The target is an MmcQ/YjbR family DNA-binding protein from Curtobacterium.

Target sequence: MDGTTLHTIVARTAMALPAVTETQPFGEGTDVYKVVDKMFAMNAELRGVAIVNLKCAPPHGAALVRDHPEITPGWHMDKRHWITLSPGEGIDEQMVEDLVANAWDLVVAGLPRARRPYDPGRGAGPA

Starting minibinder sequence: MLSPRDRRFLRAFRRAARYYRARGDYRLAFLFRRAAKYVRRGQLEYFAYHYRREIRRDARRFARRFGYRELLRLFR

In silico complex, binder last:
């Protein structure tokens, strides 16, 4: 998929999840997606090429980096807990959607129960 | 190990995801795919409560269109 499509899918998916905000703390060309003030996704550019930073569990991130040339350890982020997606044919729409949702899940699971965007009483939050 | 109820919801959510994807509604297709993931994990009520603002109206419309009465009760 191309870079414009990659950014569009990330923005659309992030904004479909509960309690998400979008801001531009670094100016135009960078969009940061947060849940309860914690970043889980960022659309950015690196030397004119669209990239996406996503929070990711370390074992999952290691497997993705190993298996996908388009996926590298987080650029300007904690490389253990973040991955960077670049445009390319080895990533598709549903994969990107699932990675965005997984990033949201990880941040929400790390929040104190009182700060989660929900208080279900049933089950833990997303895995 | 899904209950018969949860298997019916799983099929309904997968059908909805395909329906909305075929119509170019990628947001709803994603939300129904996510619903299917939650029901497979035994977390159907978690999804229905926390995604209520994001999906409730459209889930009810789908349920009426395709005759999924249990889905109507879930998203009340």
């Amino acid at each position: 998929m191309d870079g414009t499509t990659l950014h569009t899918i990330v923005a659309r998916t992030a904004m479909a999840l509960p309690a998400v905000t979008e801001t531009q703390p670094f100016g135009e060309g960078t969009d940061v997606y947060k849940v309860v003030d914690k970043m889980f996704a960022m659309n950015a550019e690196l030397r004119g090429v669209a990239i996406v930073n996503l929070k990711c569990a370390p074992p999952h991130g290691a497997a993705l980096v190993r298996d996908h040339p388009e996926i590298t350890p987080g650029w300007h982020m904690d490389k253990r807990h973040w991955i960077t997606l670049s445009p390319g044919e080895g990533i598709d729409e549903q994969m990107v959607e699932d990675l965005v949702a997984n990033a949201w899940d990880l941040v929400v699971a790390g929040l104190p129960r009182a700060r989660r965007p929900y208080d279900p009483g049933r089950g833990a939050g997303p895995a | 190990m899904l209950s018969p109820r949860d298997r019916r919801f799983l099929r309904a959510f997968r059908r909805a995801a395909r329906y909305y994807r075929a119509r170019g509604d990628y947001r709803l297709a994603f939300l129904f795919r996510r619903a299917a993931k939650y029901v497979r994990r035994g977390q159907l009520e978690y999804f229905a409560y926390h995604y209520r603002r994001e999906i409730r109206r459209d889930a009810r419309r789908f349920a009426r269109r395709f005759g999924y009465r249990e889905l109507l009760r879930l998203f009340r």

Every structure and every effect on binding described here comes from computation, not from an experiment.

## Step 1: R33K, H50L, Y51V, D58E

These changes to the starting design sharply decreased predicted affinity and were dropped. The variant could not be placed reliably on the target. In the parent, binder R33 on helix 2 formed salt bridges with target E97 and D98 and a hydrogen bond with Q94. Lysine keeps the charge but lacks arginine's broad hydrogen-bonding head. On helix 3, binder H50 and Y51 had touched target loops while D58 lay free, so several losses could have contributed.

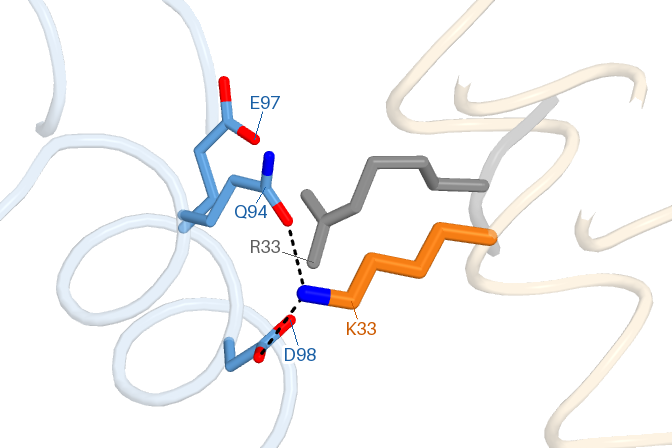
Binder R33K beside target Q94, E97 and D98, with the old side chain gray, the new one orange and target residues blue. Dashes in these pictures mark polar contacts in a single prediction; some don't hold up in repeat predictions, and the text doesn't count them.

## Step 2: F30L, Y51F

The modelled interaction became much weaker, and the parent stayed. Binder F30 had rested among target T13, A16, L17, E97 and A101, and binder Y51 against target L17 and P18. Leucine may be too small for the largely nonpolar F30 site, but no dependable complex emerged to separate that from the loss of the tyrosine hydroxyl.

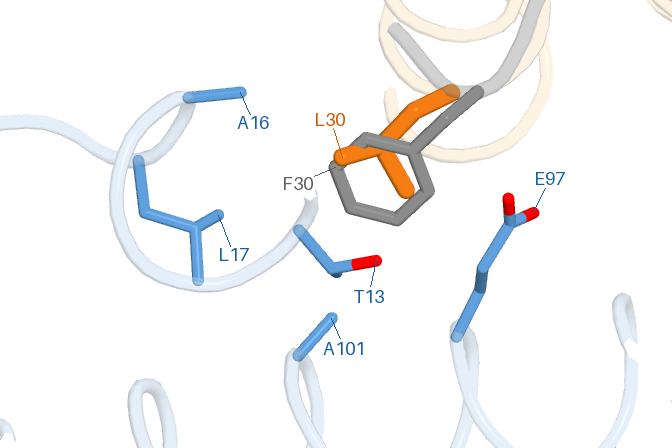
Binder F30L with target T13, A16, L17, E97 and A101.

## Step 3: K37F, R41N, H50Q, Y51H

Predicted affinity fell steeply, so none of these was kept. Binder K37 had hydrogen-bonded to target N102, which a phenylalanine side chain cannot do, and binder R41 had touched target A127. The other changes put more polar groups where binder rings had met target Y118, L17 and P18. With the binding mode uncertain, the cause remained open.

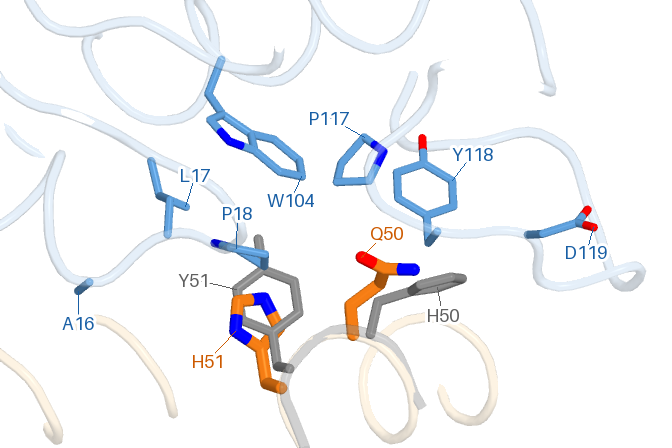
Binder H50Q and Y51H laid onto the parent's pose, near target L17, P18, Y118 and D119.

## Step 4: R21L, H50I

This pair made the modelled interaction far weaker and was discarded. Binder R21, on helix 1, had formed a salt bridge with target E93, and leucine has no charge to offer there. Isoleucine replaced the binder histidine that lay against target Y118 and D119. Either could have mattered, as the variant found no convincing position.

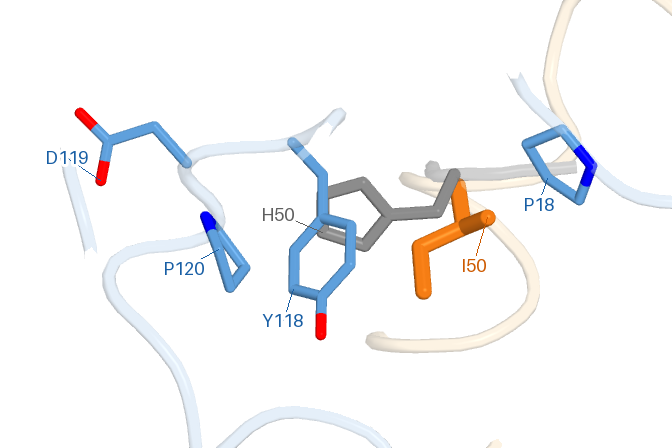
Binder H50I laid onto the parent's pose, near target Y118, D119 and P120.

## Step 5: R41E, Y49D

Predicted affinity increased, and this variant became the parent. Binder E41 gave up the arginine's contact with target A127. Binder Y49 had made no lasting contact, whereas D49 touched target Y118 and formed a backbone-to-backbone hydrogen bond with D119.

The binder also settled differently: its Y38 gained a hydrogen bond to target D105 and its Y51 reached target W104, while its R34 left target L17 and its Y46 left target Y118 and P120. The gain may reflect this repositioning more than either new side chain.

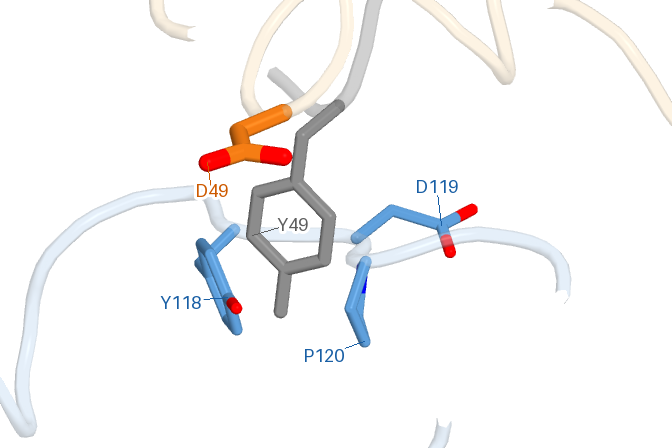
Binder Y49D near target Y118, D119 and P120, with the old binder laid onto the new pose.

## Step 6: Y26F, Y46T, E54Q, R73K

The modelled interaction got stronger, and all four changes were carried forward. Binder F26 still lay against target R12, and binder Q54 against target P18. Removing a hydroxyl and a charge may have made these contacts cheaper to bury. Binder Y46 had only grazed the target, and T46 stood clear, as did position 73 on helix 4. Elsewhere, binder R34 regained target L17 and binder H50 met target Y118, but some hydrogen bonds disappeared, so the contacts singled out no cause.

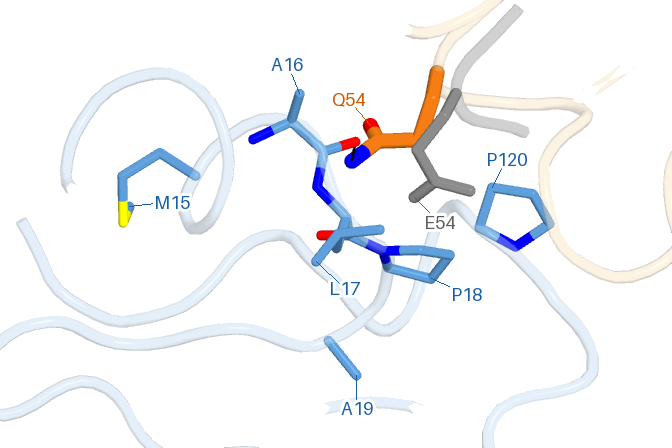
Binder E54Q beside target A16, L17 and P18.

## Step 7: F30L, H50Y

A large decrease in predicted affinity left the parent in place. Binder Y50 reached beyond target Y118 to W104, V108 and P117. Binder L30, however, kept only target T13, losing A16, L17, E97 and A101. Binder R33 also lost its salt bridge to target E97, and binder Y51 left target L17. An underfilled site at position 30 probably outweighed the new contacts.

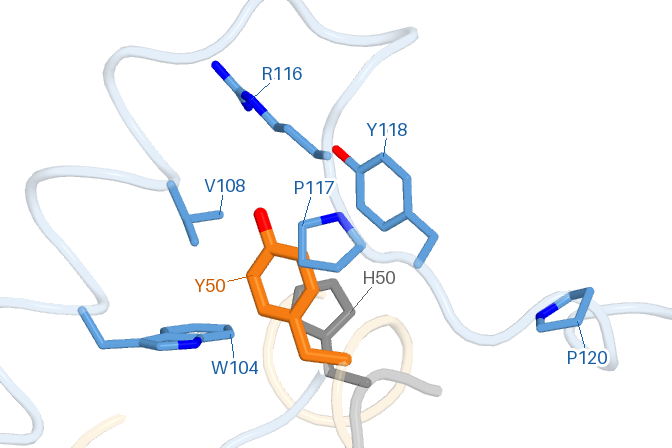
Binder H50Y among target W104, V108, P117 and Y118.

## Step 8: R33Q, D49E

With these changes the modelled interaction weakened greatly, and neither was retained. Binder D49 by now only skimmed the target, whereas binder R33 paired with target E97 and D98. Glutamine can hydrogen-bond but cannot balance those acids. That made R33Q the likelier cause, though no reliable complex was available to check.

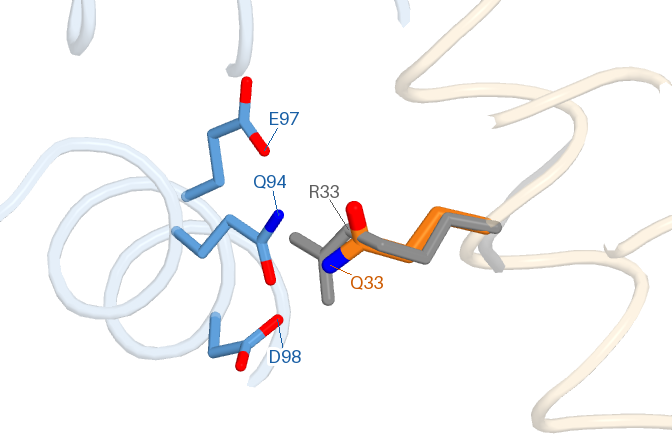
Binder R33Q laid onto the parent's pose, beside target Q94, E97 and D98.

## Step 9: F26Y, Y51F

Predicted affinity decreased, and the parent was kept. Binder Y26 still met target R12, while binder F51 held target L17 and P18 and added W104. Binder R34 traded its contact with target L17 for hydrogen bonds to target N102 and the A101 backbone. These contacts did not explain the decline, which could have come from adding one hydroxyl or removing the other.

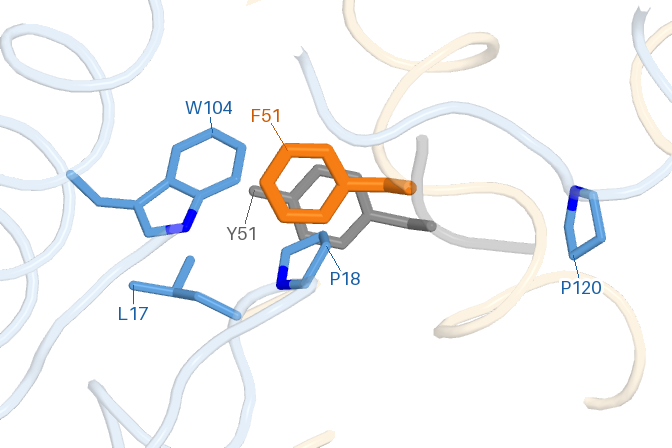
Binder Y51F with target L17, P18, W104 and P120.

## Step 10: R18A, F26Y, D49Y, Q54L

The result was a much weaker modelled interaction, and the set was dropped. Binder position 18 stayed away from the target, while Y26 and L54 kept their target partners, R12 and P18. Binder Y49 touched target Y118 and made a backbone hydrogen bond to D119. Binder H50 moved from target Y118 toward W104 and P117, and binder R34 left target L17. Nothing here clearly accounted for so large a loss.

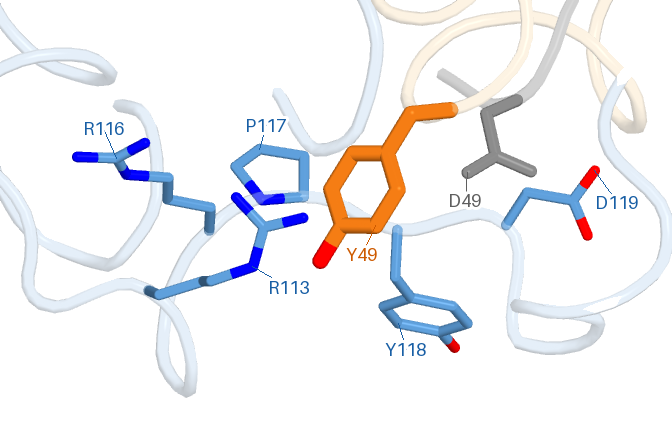
Binder D49Y near target P117, Y118 and D119.

## Step 11: H50L, K73R

The modelled interaction strengthened, making this variant the new parent. Where binder H50 had leaned on target Y118, L50 nestled against W104 and P117, whose nonpolar rings suit leucine. Binder R21 gained a contact with target Q94, and binder R33 a hydrogen bond to it. Position 73 remained off the interface, so H50L was the probable source. It had also appeared in step 1, a reminder that a combined outcome does not judge each change.

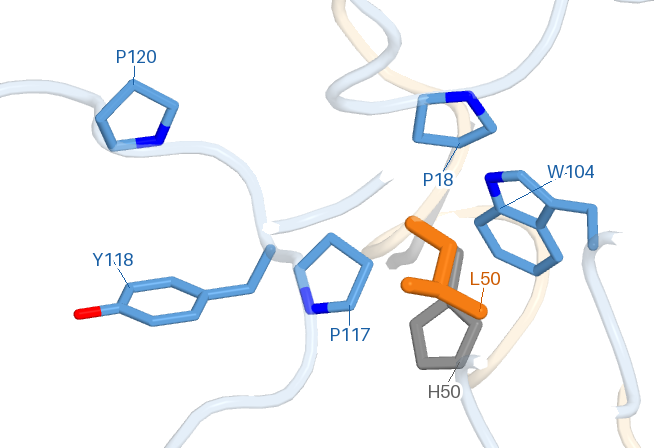
Binder H50L with target W104, P117 and Y118.

## Step 12: Y51V, Q54W

Predicted affinity dropped sharply, and both changes were set aside. Binder V51 no longer reached target L17 and P18. Binder W54 covered both, but the binder moved, its L31 leaving target A16 and its L50 leaving target P117. A ring supplied from a neighboring helical turn apparently could not stand in for Y51.

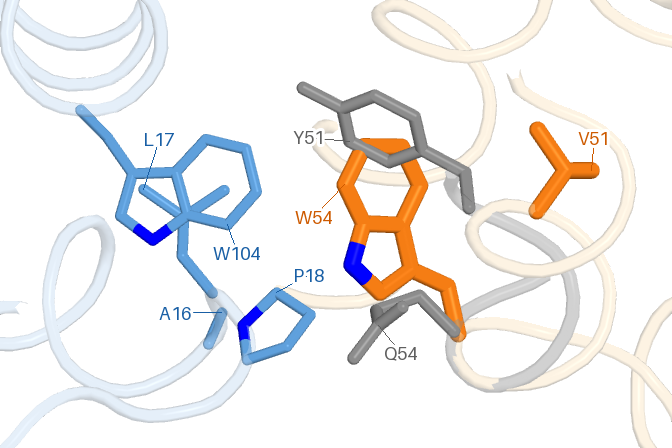
Binder Q54W and Y51V near target A16, L17, P18 and W104.

## Step 13: F30L, Y51H

This combination greatly weakened the modelled interaction and was not kept. As in step 7, binder L30 touched only target T13. Binder H51 retained target P18 but lost L17, so both smaller side chains withdrew from the same leucine. Binder R33 lost its salt bridge with target E97, and binder R21 came near the like-charged target R12. Poorer nonpolar filling seemed to disturb the charge pairs around it.

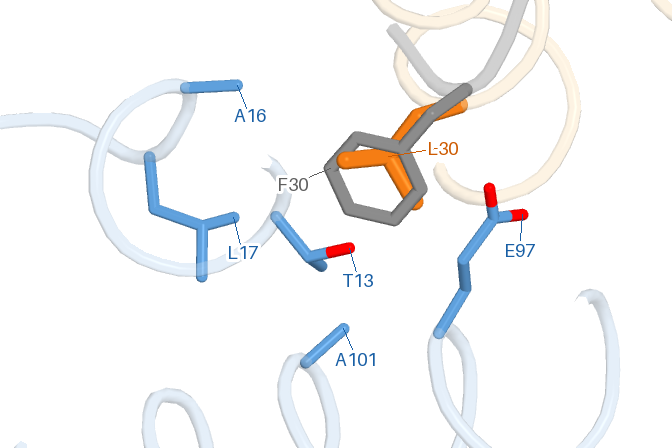
Binder F30L and target T13, A16, L17, E97 and A101.

## Step 14: R21K, F26L, D49K, R53K

Predicted affinity was essentially unchanged, and the parent stayed. Binder K21 preserved the salt bridge to target E93, though not the contacts with E97 and Q94. Binder L26 still met target R12. Binder K49 and K53 let go of target D119 and P120. Those loop contacts appeared dispensable, with a positive charge at 21 and a nonpolar group at 26 apparently sufficient.

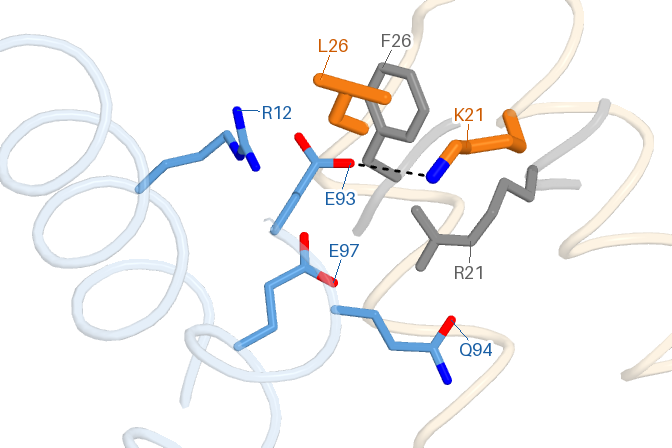
Binder F26L and R21K with target R12, E93, Q94 and E97.

## Step 15: R21T, F30H

Here predicted affinity decreased greatly, so the changes were dropped. Threonine at binder position 21 could not replace the salt bridges to target E93 and E97. Histidine at 30 kept a ring but brought polar nitrogens to the site lined by target A16, L17 and A101. Both were plausible costs, and the model gave no trustworthy arrangement to distinguish them.

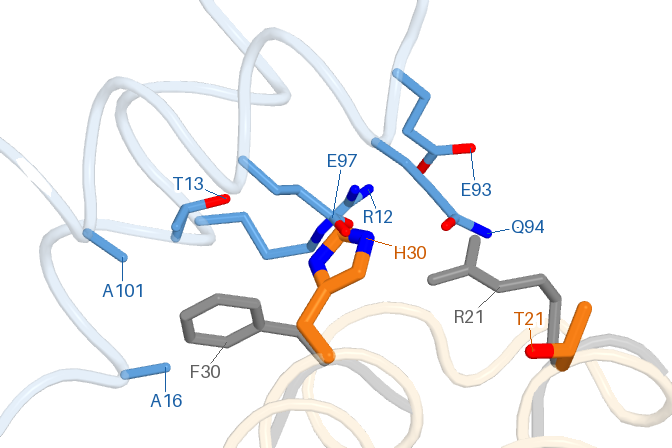
Binder F30H and R21T laid onto the parent's pose, near target T13, A16, E93, E97 and A101.

## Step 16: F26Y, Y51V

The modelled interaction was far weaker than that of the parent, which was retained. Binder Y26 remained against target R12, but binder V51 again fell short of target L17 and P18. New hydrogen bonds from binder R34 and Y38 to target N102 and D105 did not compensate. The outcome was worse than with F51 in step 9, suggesting that the ring matters, although the parents differed.

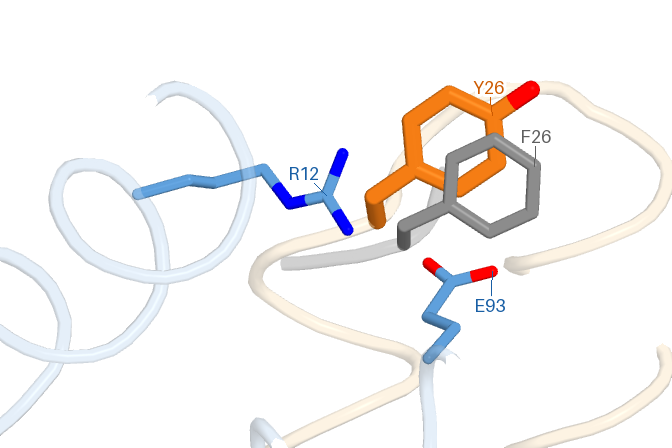
Binder F26Y near target R12 and E93.

## Step 17: L31M, Y38V

Predicted affinity suffered a large decrease, and neither change went forward. Binder M31 touched target A16 as leucine had. Binder V38 lost the tyrosine's light contact with target W104 and D105, and binder R34 left target A101. Such small differences did not explain the outcome, though valine's poor fit to helices might have unsettled helix 2.

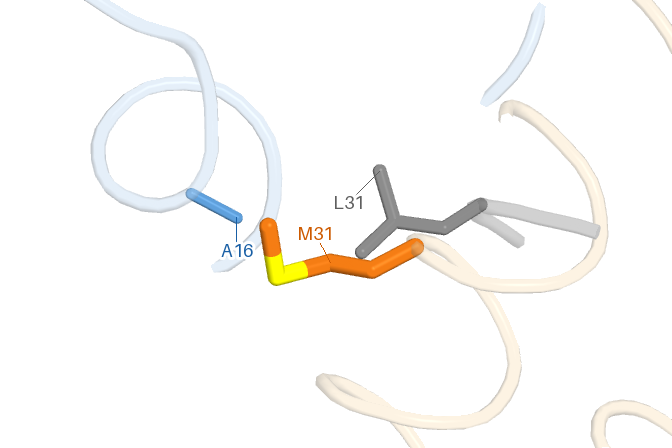
Binder L31M beside target A16.

## Step 18: F30I, R33V

The modelled interaction got much weaker, with no credible complex, and the parent stood. Isoleucine removed the binder ring that spanned two target helices, and valine removed the charge facing target E97 and D98. Both also branch close to the backbone, which helices tend to disfavor.

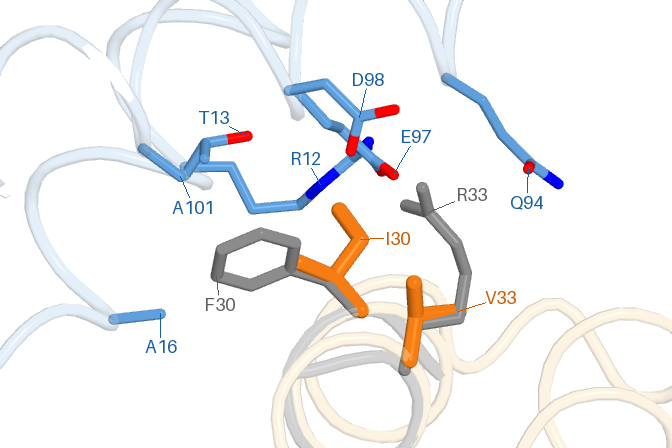
Binder F30I and R33V laid onto the parent's pose, near target T13, A16, E97, D98 and A101.

## The design and its target

The best design came from step 11. It carried Y26F, R41E, Y46T, Y49D, H50L and E54Q, and had a confidently modelled interface and much higher predicted affinity than the start.

Final sequence: MLSPRDRRFLRAFRRAARYYRARGDFRLAFLFRRAAKYVREGQLETFADLYRRQIRRDARRFARRFGYRELLRLFR

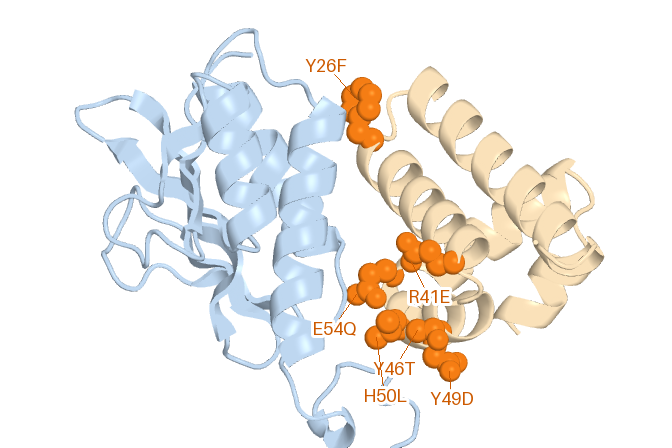
The final complex, with the target pale blue, the binder pale orange and side chains that differ from the start as orange spheres.

Since changes always came in groups, the preferences at single positions were inferred. The predictions favored a nonpolar center: binder F30 among target T13, A16, L17, E97 and A101, binder L31 on target A16, and binder Y51 over target L17 and P18. Beside these, they favored leucine at binder position 50 against target W104 and P117, and phenylalanine or leucine at 26 against target R12. Neutral Q54 accompanied a gain at target P18.

Along the target's acidic helix, the predictions favored positive side chains: arginine at binder position 33 for E97 and D98, and arginine or lysine at 21 for E93. Binder R34 and R52, never varied, paired with target D105 and D119.

They disfavored variants that shrank the rings at 30 or 51, replaced R33, removed the charge at 21, restored tyrosine at 26, or combined L31M with Y38V. Extra hydrogen bonds at the edge did not make up for lost nonpolar contact at the center.